The site on this target, a STAS domain-containing protein from Hamadaea, posed a problem of mixed chemistry. Its helices exposed methionine, leucine and valine beside charged and amide side chains, with a proline-rich loop nearby. A nanobody (VHH) had to cover the hydrophobic surface without stranding the polar groups. Nothing was measured experimentally; all structures and binding effects were computational predictions.

Target sequence: MTPSDFEAWSVAGPDGEVTVFLRGELDLSAGGRARQALLGAITRGGGHLIVDVSNLAFIDATGVRDLMTAQLAAEAAGQPMRVIGAQGIVATVLRLLQFVDDADASSVPPQPPARRRGSS

Starting nanobody: EVQLVESGGGLVQPGGSLRLSCVGSGRTLSDYSMGWYRQAPGQEPEFLARIFANGFTKYADSVKGRFTISRDLAKSTVYLQMDYLKPEDTAVYYCNAVDIDTLRQAWGQGTQVTVSS

The two are predicted to dock like this:
Amino acid sequence: MTPSDFEAWSVAGPDGEVTVFLRGELDLSAGGRARQALLGAITRGGGHLIVDVSNLAFIDATGVRDLMTAQLAAEAAGQPMRVIGAQGIVATVLRLLQFVDDADASSVPPQPPARRRGSS
Amino acid sequence: EVQLVESGGGLVQPGGSLRLSCVGSGRTLSDYSMGWYRQAPGQEPEFLARIFANGFTKYADSVKGRFTISRDLAKSTVYLQMDYLKPEDTAVYYCNAVDIDTLRQAWGQGTQVTVSS
Repeated sequence: MTPSDFEAWSVAGPDGEVTVFLRGELDLSAGGRARQALLGAITRGGGHLIVDVSNLAFIDATGVRDLMTAQLAAEAAGQPMRVIGAQGIVATVLRLLQFVDDADASSVPPQPPARRRGSS
Repeated sequence: EVQLVESGGGLVQPGGSLRLSCVGSGRTLSDYSMGWYRQAPGQEPEFLARIFANGFTKYADSVKGRFTISRDLAKSTVYLQMDYLKPEDTAVYYCNAVDIDTLRQAWGQGTQVTVSS
């Protein structure tokens, strides 16, 4: 039990909105703390759940599954979940899975391969 | 890796409907986040819909209410039901799969949809 690079905390906002801040590297070493913070912020009949990842330096498959779990729970609770502030590699991953549409409009969207020739 | 083949495209009149299919081979689709994109000539690809490995669905605002993504895991197939088609829906439609564990993606070859009277 050592301090890790990863931190999560929440701040209540107006109209039942809750913002969860994720900082550091969201991977297996986060020990489920992101999932716990996200699920703990889901309130029955509350407003939006905002997940601010502007200080998140890294995310892998473990972190993606944490976000997927939170998204499903938020939907079940009737709370829209939005992820904001993604940068760098985190933005690349989250855009690939449509977690962030409007947080970084300048990111290159996933691209299908160029359509190939009709003859060869 | 999973290999994807789209089908169901064709010529349809405005107001009509089409159902696109995307068959995956090599792997079960339950481990994938599956999506549909389209691209018209000279335009950037446009996200349409995604069905996540856990069953959650997400739609682009431009098609919400007209398009429905679904899947049949036993057949390793993802569908895009497209209703109330407009000439603006004319494009090549692509199926996309993202392996949740590796975050690698695969694309199909695309199927042409043309909406014209």

Residues were numbered sequentially along each chain, not by an antibody scheme. The binder's CDR2 and CDR3 lay against the helical patch around target Met68 and Leu97, while its framework met target Gln98 and the prolines. Each mutant was made from and compared with the working design, the best so far. Below, edited residues belong to the binder and their partners to the target.

Arg50Tyr/Phe56Thr altered CDR2, where Arg50 had hydrogen-bonded to Gln98 and the Leu96 backbone, and Phe56 had rested on Gln71 and Glu75. Predicted affinity decreased sharply relative to the working design. No reliable binding mode emerged; losing the arginine's hydrogen bonds, the ring's bulk or both could have been responsible.

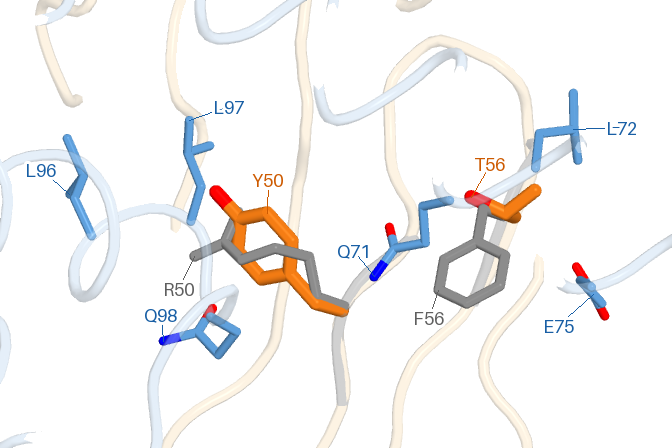
Arg50Tyr/Phe56Thr overlaid on the earlier pose near target Gln71, Glu75, Leu96 and Gln98, with old side chains gray, new ones orange and target residues blue. Each close-up shows one of several predicted models, with close polar atoms joined by dashes; the text follows the consensus of the predictions, so the two can differ.

Lys58Asn/Ile100Val shortened two side chains. Lys58 had bonded to the Gln98 backbone and formed a salt bridge with the target's Asp101, while Ile100, in CDR3, had leaned on Arg65 and Met68. Afterwards, computed affinity was much lower. The complex could not be placed with confidence, perhaps because the shorter residues no longer reached their partners.

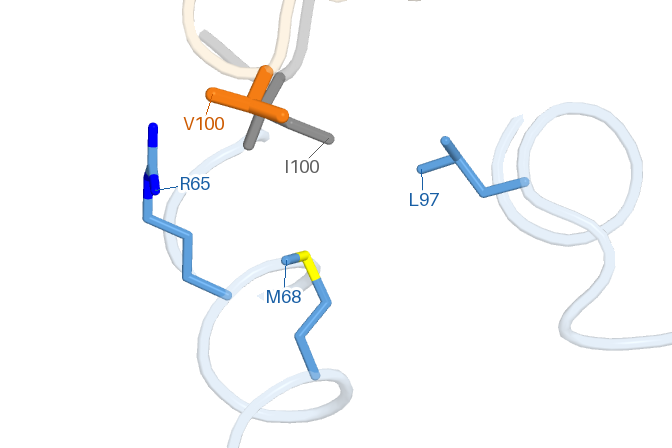
Ile100Val overlaid on the earlier pose, with target Arg65, Met68 and Leu97.

Phe56Leu/Asp101Phe replaced the ring over Gln71 and Glu75 and the binder's CDR3 aspartate, which had paired with Arg65. This mutant was predicted to be strongly detrimental. It had no dependable pose, and removal of the arginine's counter-charge was a plausible cause.

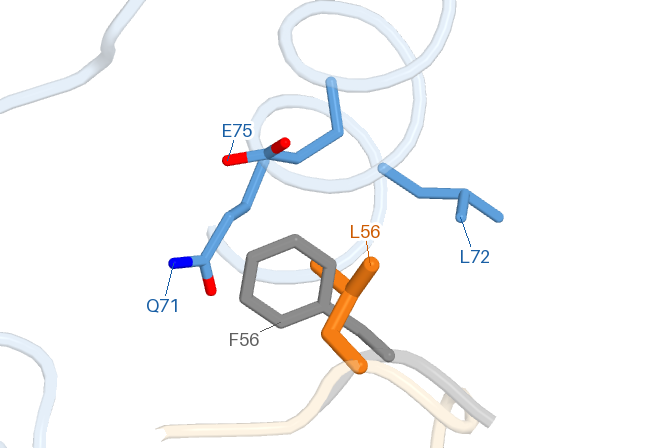
Phe56Leu with target Gln71, Leu72 and Glu75.

Phe56Tyr/Asp101Phe kept a ring at the Gln71 and Glu75 contact while again removing the partner of Arg65. The change seemed to hurt modelled binding badly. The pose was again uncertain, and suspicion fell on the shared Asp101Phe, although it was not tested alone.

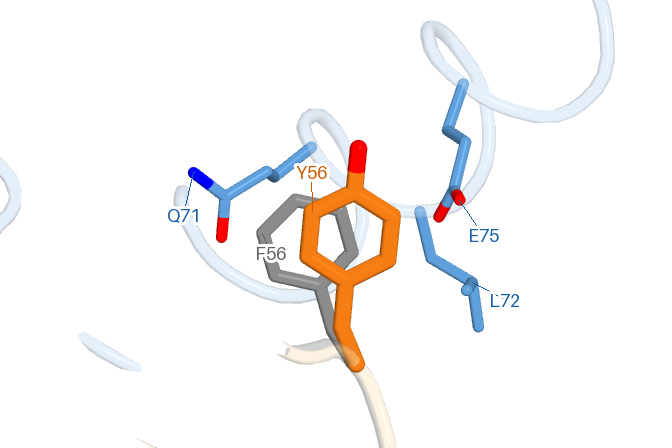
Phe56Tyr overlaid on the earlier pose, with target Gln71, Leu72 and Glu75.

Phe52Thr/Asp101Ser put small hydroxyl residues in place of that aspartate and of the CDR2 ring that had covered Met68, Leu97 and Phe99. Predicted affinity decreased. Thr52 only grazed Met68 and Gln71, and Ser101 only brushed Ala61 and Arg65, suggesting that neither replaced the lost packing or charge.

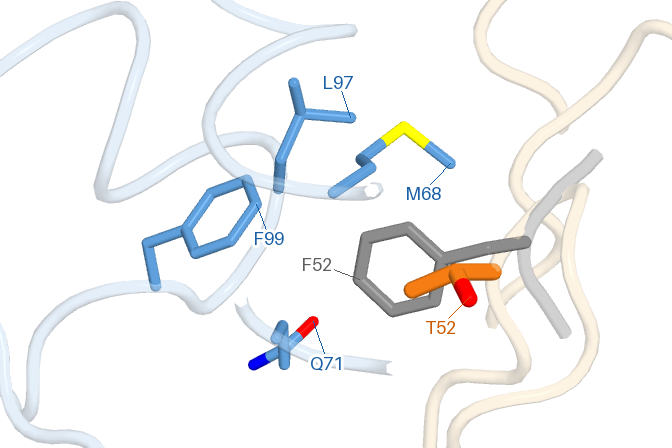
Phe52Thr with target Met68, Gln71, Leu97 and Phe99.

Ser33Ala removed a hydroxyl from a CDR1 residue in marginal contact with Leu97. Computed affinity was higher, and this mutant became the working design. Ala33 remained just as marginal, but binder Ile100 gained Val64 and Leu97, and Phe56 gained Leu72, while Arg50 lost some packing. A nonpolar residue beside the leucine may have let the neighboring loops settle more closely.

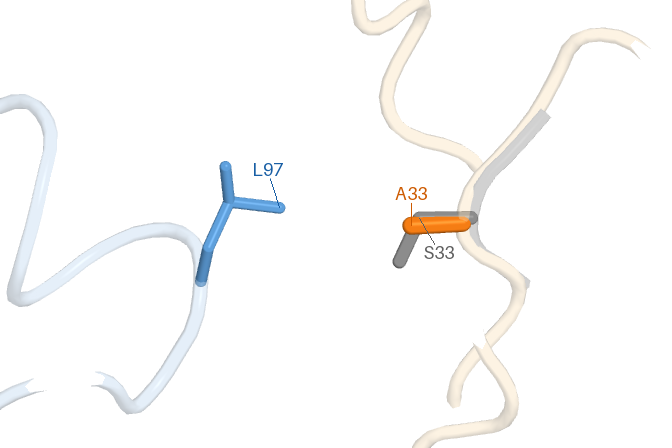
Ser33Ala with target Leu97.

Asp31Asn/Phe52Tyr neutralized a CDR1 residue with no persistent target contact and added a hydroxyl to the ring over Met68, Leu97 and Phe99. The pair was predicted to be beneficial, and both edits were carried forward. Asn31 hydrogen-bonded to Arg65, while Tyr52 kept the ring's packing and bonded to the Leu97 backbone. Either new bond could have contributed.

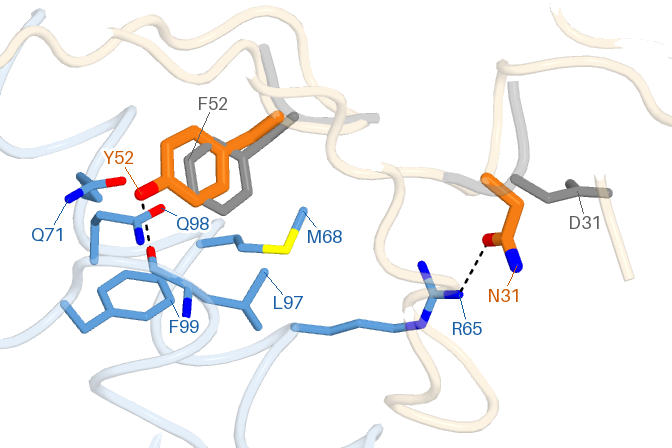
Asp31Asn/Phe52Tyr with target Arg65, Met68, Leu97 and Phe99.

Lys58Leu/Val98Met exchanged the lysine bonded to the Gln98 backbone and a CDR3 valine seated on Leu96 and Leu97. The change seemed to hurt predicted binding severely. The nanobody adopted a different pose, with Leu58 on Trp9 and Phe21 and Met98 on Ile84. Loss of a polar anchor or crowding by methionine may have disfavored the original site.

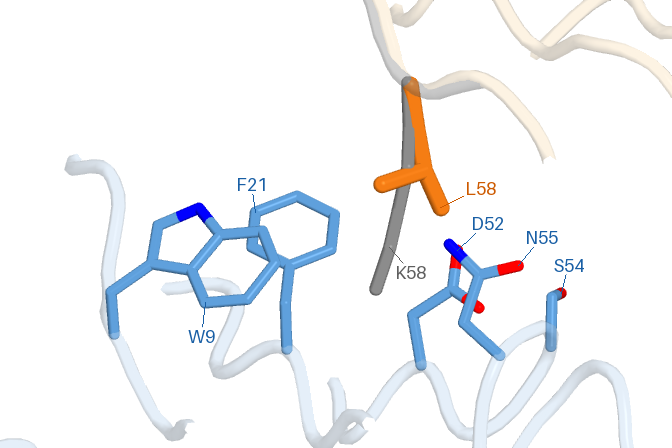
Lys58Leu, with the two binders superimposed, near target Trp9 and Phe21.

Tyr52Val/Leu103Val trimmed the ring over Met68, Leu97 and Phe99, together with a CDR3 leucine that had touched Asp60, Val64 and Val93. Modelled affinity decreased steeply. No trustworthy pose was found; valine was hydrophobic but probably too short at one or both positions.

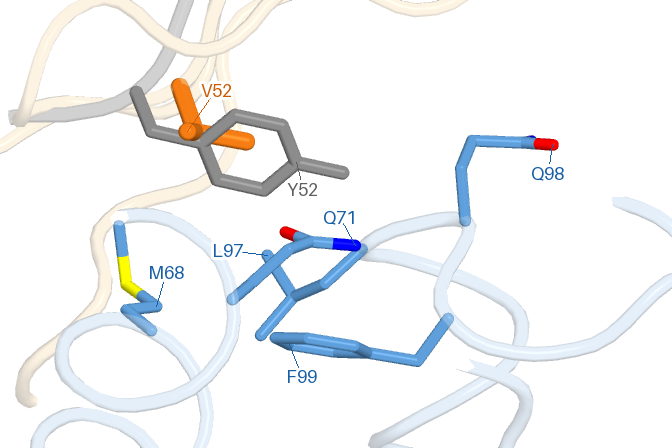
Tyr52Val with target Met68, Leu97 and Phe99.

Phe56Leu, alone this time, replaced the ring lying on Gln71, Leu72 and Glu75. Predicted affinity was about the same, and the working design was retained. Leu56 kept Gln71 and Leu72 but not Glu75; elsewhere, binder Lys58 gained packing on Gln98 and Phe99, and Ile100 lost Met68. An aromatic ring thus appeared unnecessary, which further implicated Asp101Phe in the earlier pairing.

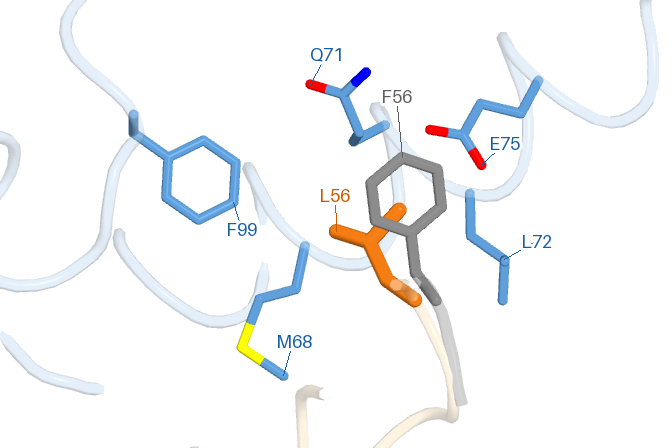
Phe56Leu with target Gln71, Leu72 and Glu75.

Leu103Ser made the contact with Asp60, Val64 and Val93 small and polar. The computed verdict was strongly detrimental. This edit alone left the pose unresolved, suggesting that the target's valines needed a sizeable hydrophobic partner.

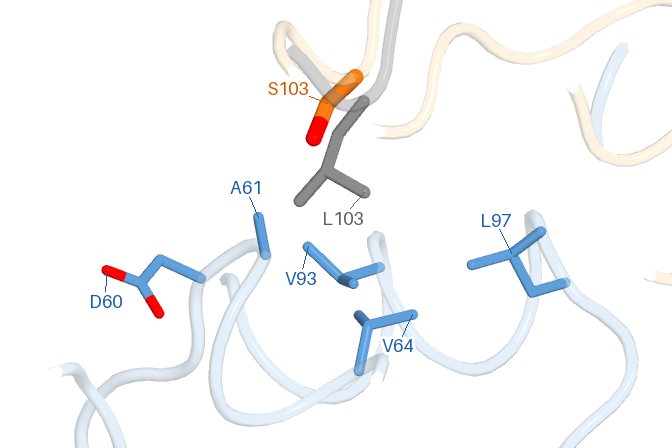
Leu103Ser overlaid on the earlier pose, with target Asp60, Val64 and Val93.

Tyr52Pro/Asn54Gly removed the ring over Met68, Leu97 and Phe99, along with a CDR2 asparagine that had touched Leu72 and bonded to the Met68 backbone. The change seemed to hurt modelled binding greatly. No credible complex was obtained. Both side-chain hydrogen bonds were necessarily gone, and proline and glycine may also have reshaped the loop.

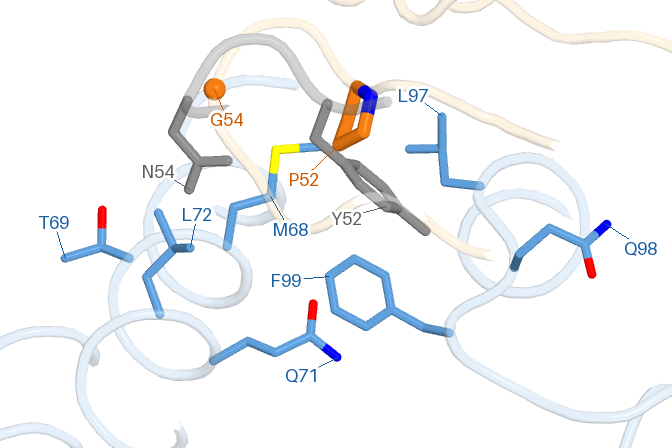
Tyr52Pro/Asn54Gly with target Met68, Leu72, Leu97 and Phe99.

Ala53Pro/Phe56Leu changed a CDR2 alanine that had scarcely reached Met68 and, again, the ring on Gln71, Leu72 and Glu75. Predicted affinity increased, and both edits entered the working design. Pro53 packed against Met68, Leu56 kept Gln71 and Leu72, and binder Lys58 gained a hydrogen bond to Gln71. Since Phe56Leu alone had made little difference, the proline was the likely source of the gain, through added packing or a stiffer loop.

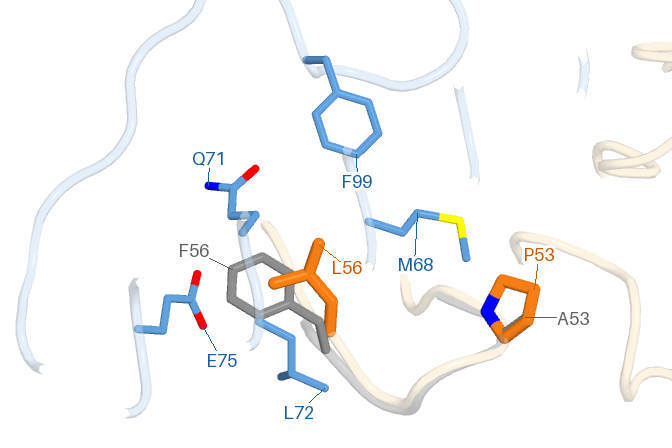
Ala53Pro/Phe56Leu with target Met68, Gln71, Leu72 and Glu75.

Asn31Trp/Arg50Ser replaced the residues hydrogen-bonded to Arg65 and Gln98, respectively. Computed affinity was lower. Neither new side chain held a lasting contact, and binder Lys58 lost its bond to the Gln98 backbone. Extra CDR3 packing on Ala61 and Leu96 apparently did not offset the polar losses.

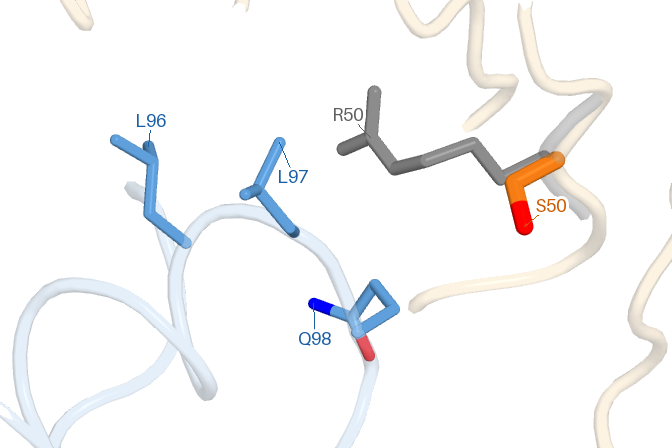
Arg50Ser with target Leu96, Leu97 and Gln98.

Pro53Leu/Asn54Met placed larger hydrophobic residues where the proline had met Met68 and the asparagine had engaged Met68 and Leu72. This mutant was predicted to be highly detrimental. Leu53 merely skimmed Arg65, and Met54 did the same at Leu72. Binder Tyr37 and Arg50 lost their bonds to Gln98, and new bonds to the target backbone formed, suggesting that CDR2 had shifted into a poorer fit.

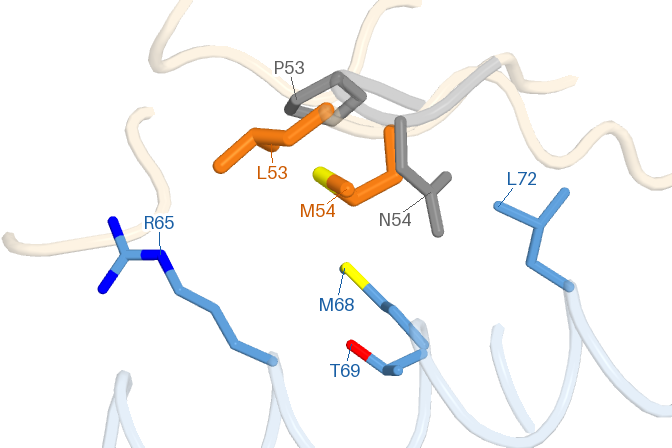
Pro53Leu/Asn54Met with target Arg65, Met68, Thr69 and Leu72.

Tyr52Phe/Asp101Trp removed the hydroxyl bonded to the Leu97 backbone and the binder's charge opposite Arg65. The change seemed to hurt predicted binding considerably. Phe52 kept the hydrophobic contacts without the hydrogen bond. Trp101 lay against Arg65, but binder Asn31 and Ile100 both lost that arginine. Stacking probably substituted poorly for the salt bridge, although the missing hydroxyl may have shared the blame.

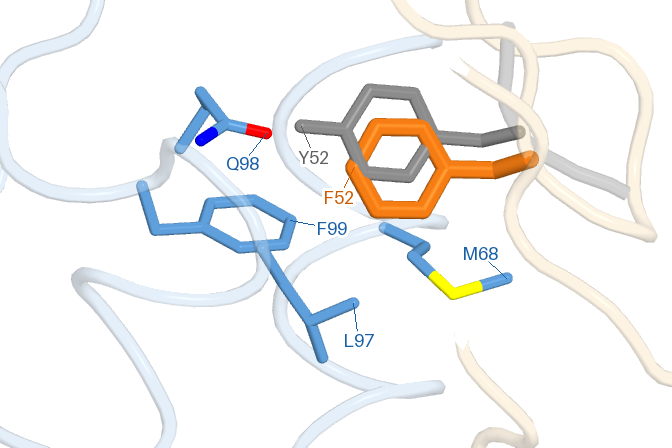
Tyr52Phe with target Met68, Leu97 and Phe99.

The best design overall carried Asp31Asn/Ser33Ala/Phe52Tyr/Ala53Pro/Phe56Leu. It was predicted to bind far better than the starting nanobody, with a confidently modelled interface.

Final nanobody: EVQLVESGGGLVQPGGSLRLSCVGSGRTLSNYAMGWYRQAPGQEPEFLARIYPNGLTKYADSVKGRFTISRDLAKSTVYLQMDYLKPEDTAVYYCNAVDIDTLRQAWGQGTQVTVSS

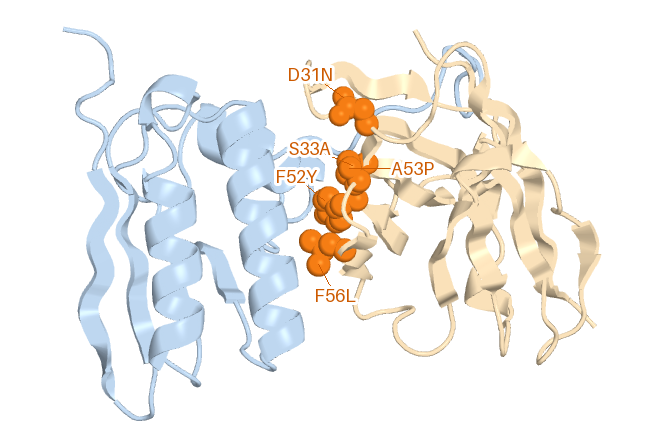
The final complex, with the target pale blue, the binder pale orange and side chains that differ from the start shown as orange spheres.

For this target, the predictions favored close hydrophobic cover bordered by polar anchors. Target Met68, Leu97 and Phe99 suited an aromatic residue at binder position 52, with tyrosine also reaching the backbone. Compact Ala33 and Pro53 were favored nearby, and position 56 accepted leucine or phenylalanine. Binder Leu103, on target Val93, had the clearest individual support for hydrophobic bulk, with Val98 and Ile100 extending that cover.

At the rim, the favored design met target Arg65 with binder Asp101 and Asn31, target Gln98 with Arg50 and Lys58, and the Met68 backbone with Asn54. These positions were only edited in pairs, so their separate contributions remained uncertain. Framework residues Tyr37, Pro45, Phe47, Tyr94 and Trp107 contacted target Gln98 or the proline-rich loop but were never varied. The predictions argued against shrinking positions 52 or 103, enlarging 53 and 54 together, or trading salt bridges and hydrogen bonds for hydrophobic bulk.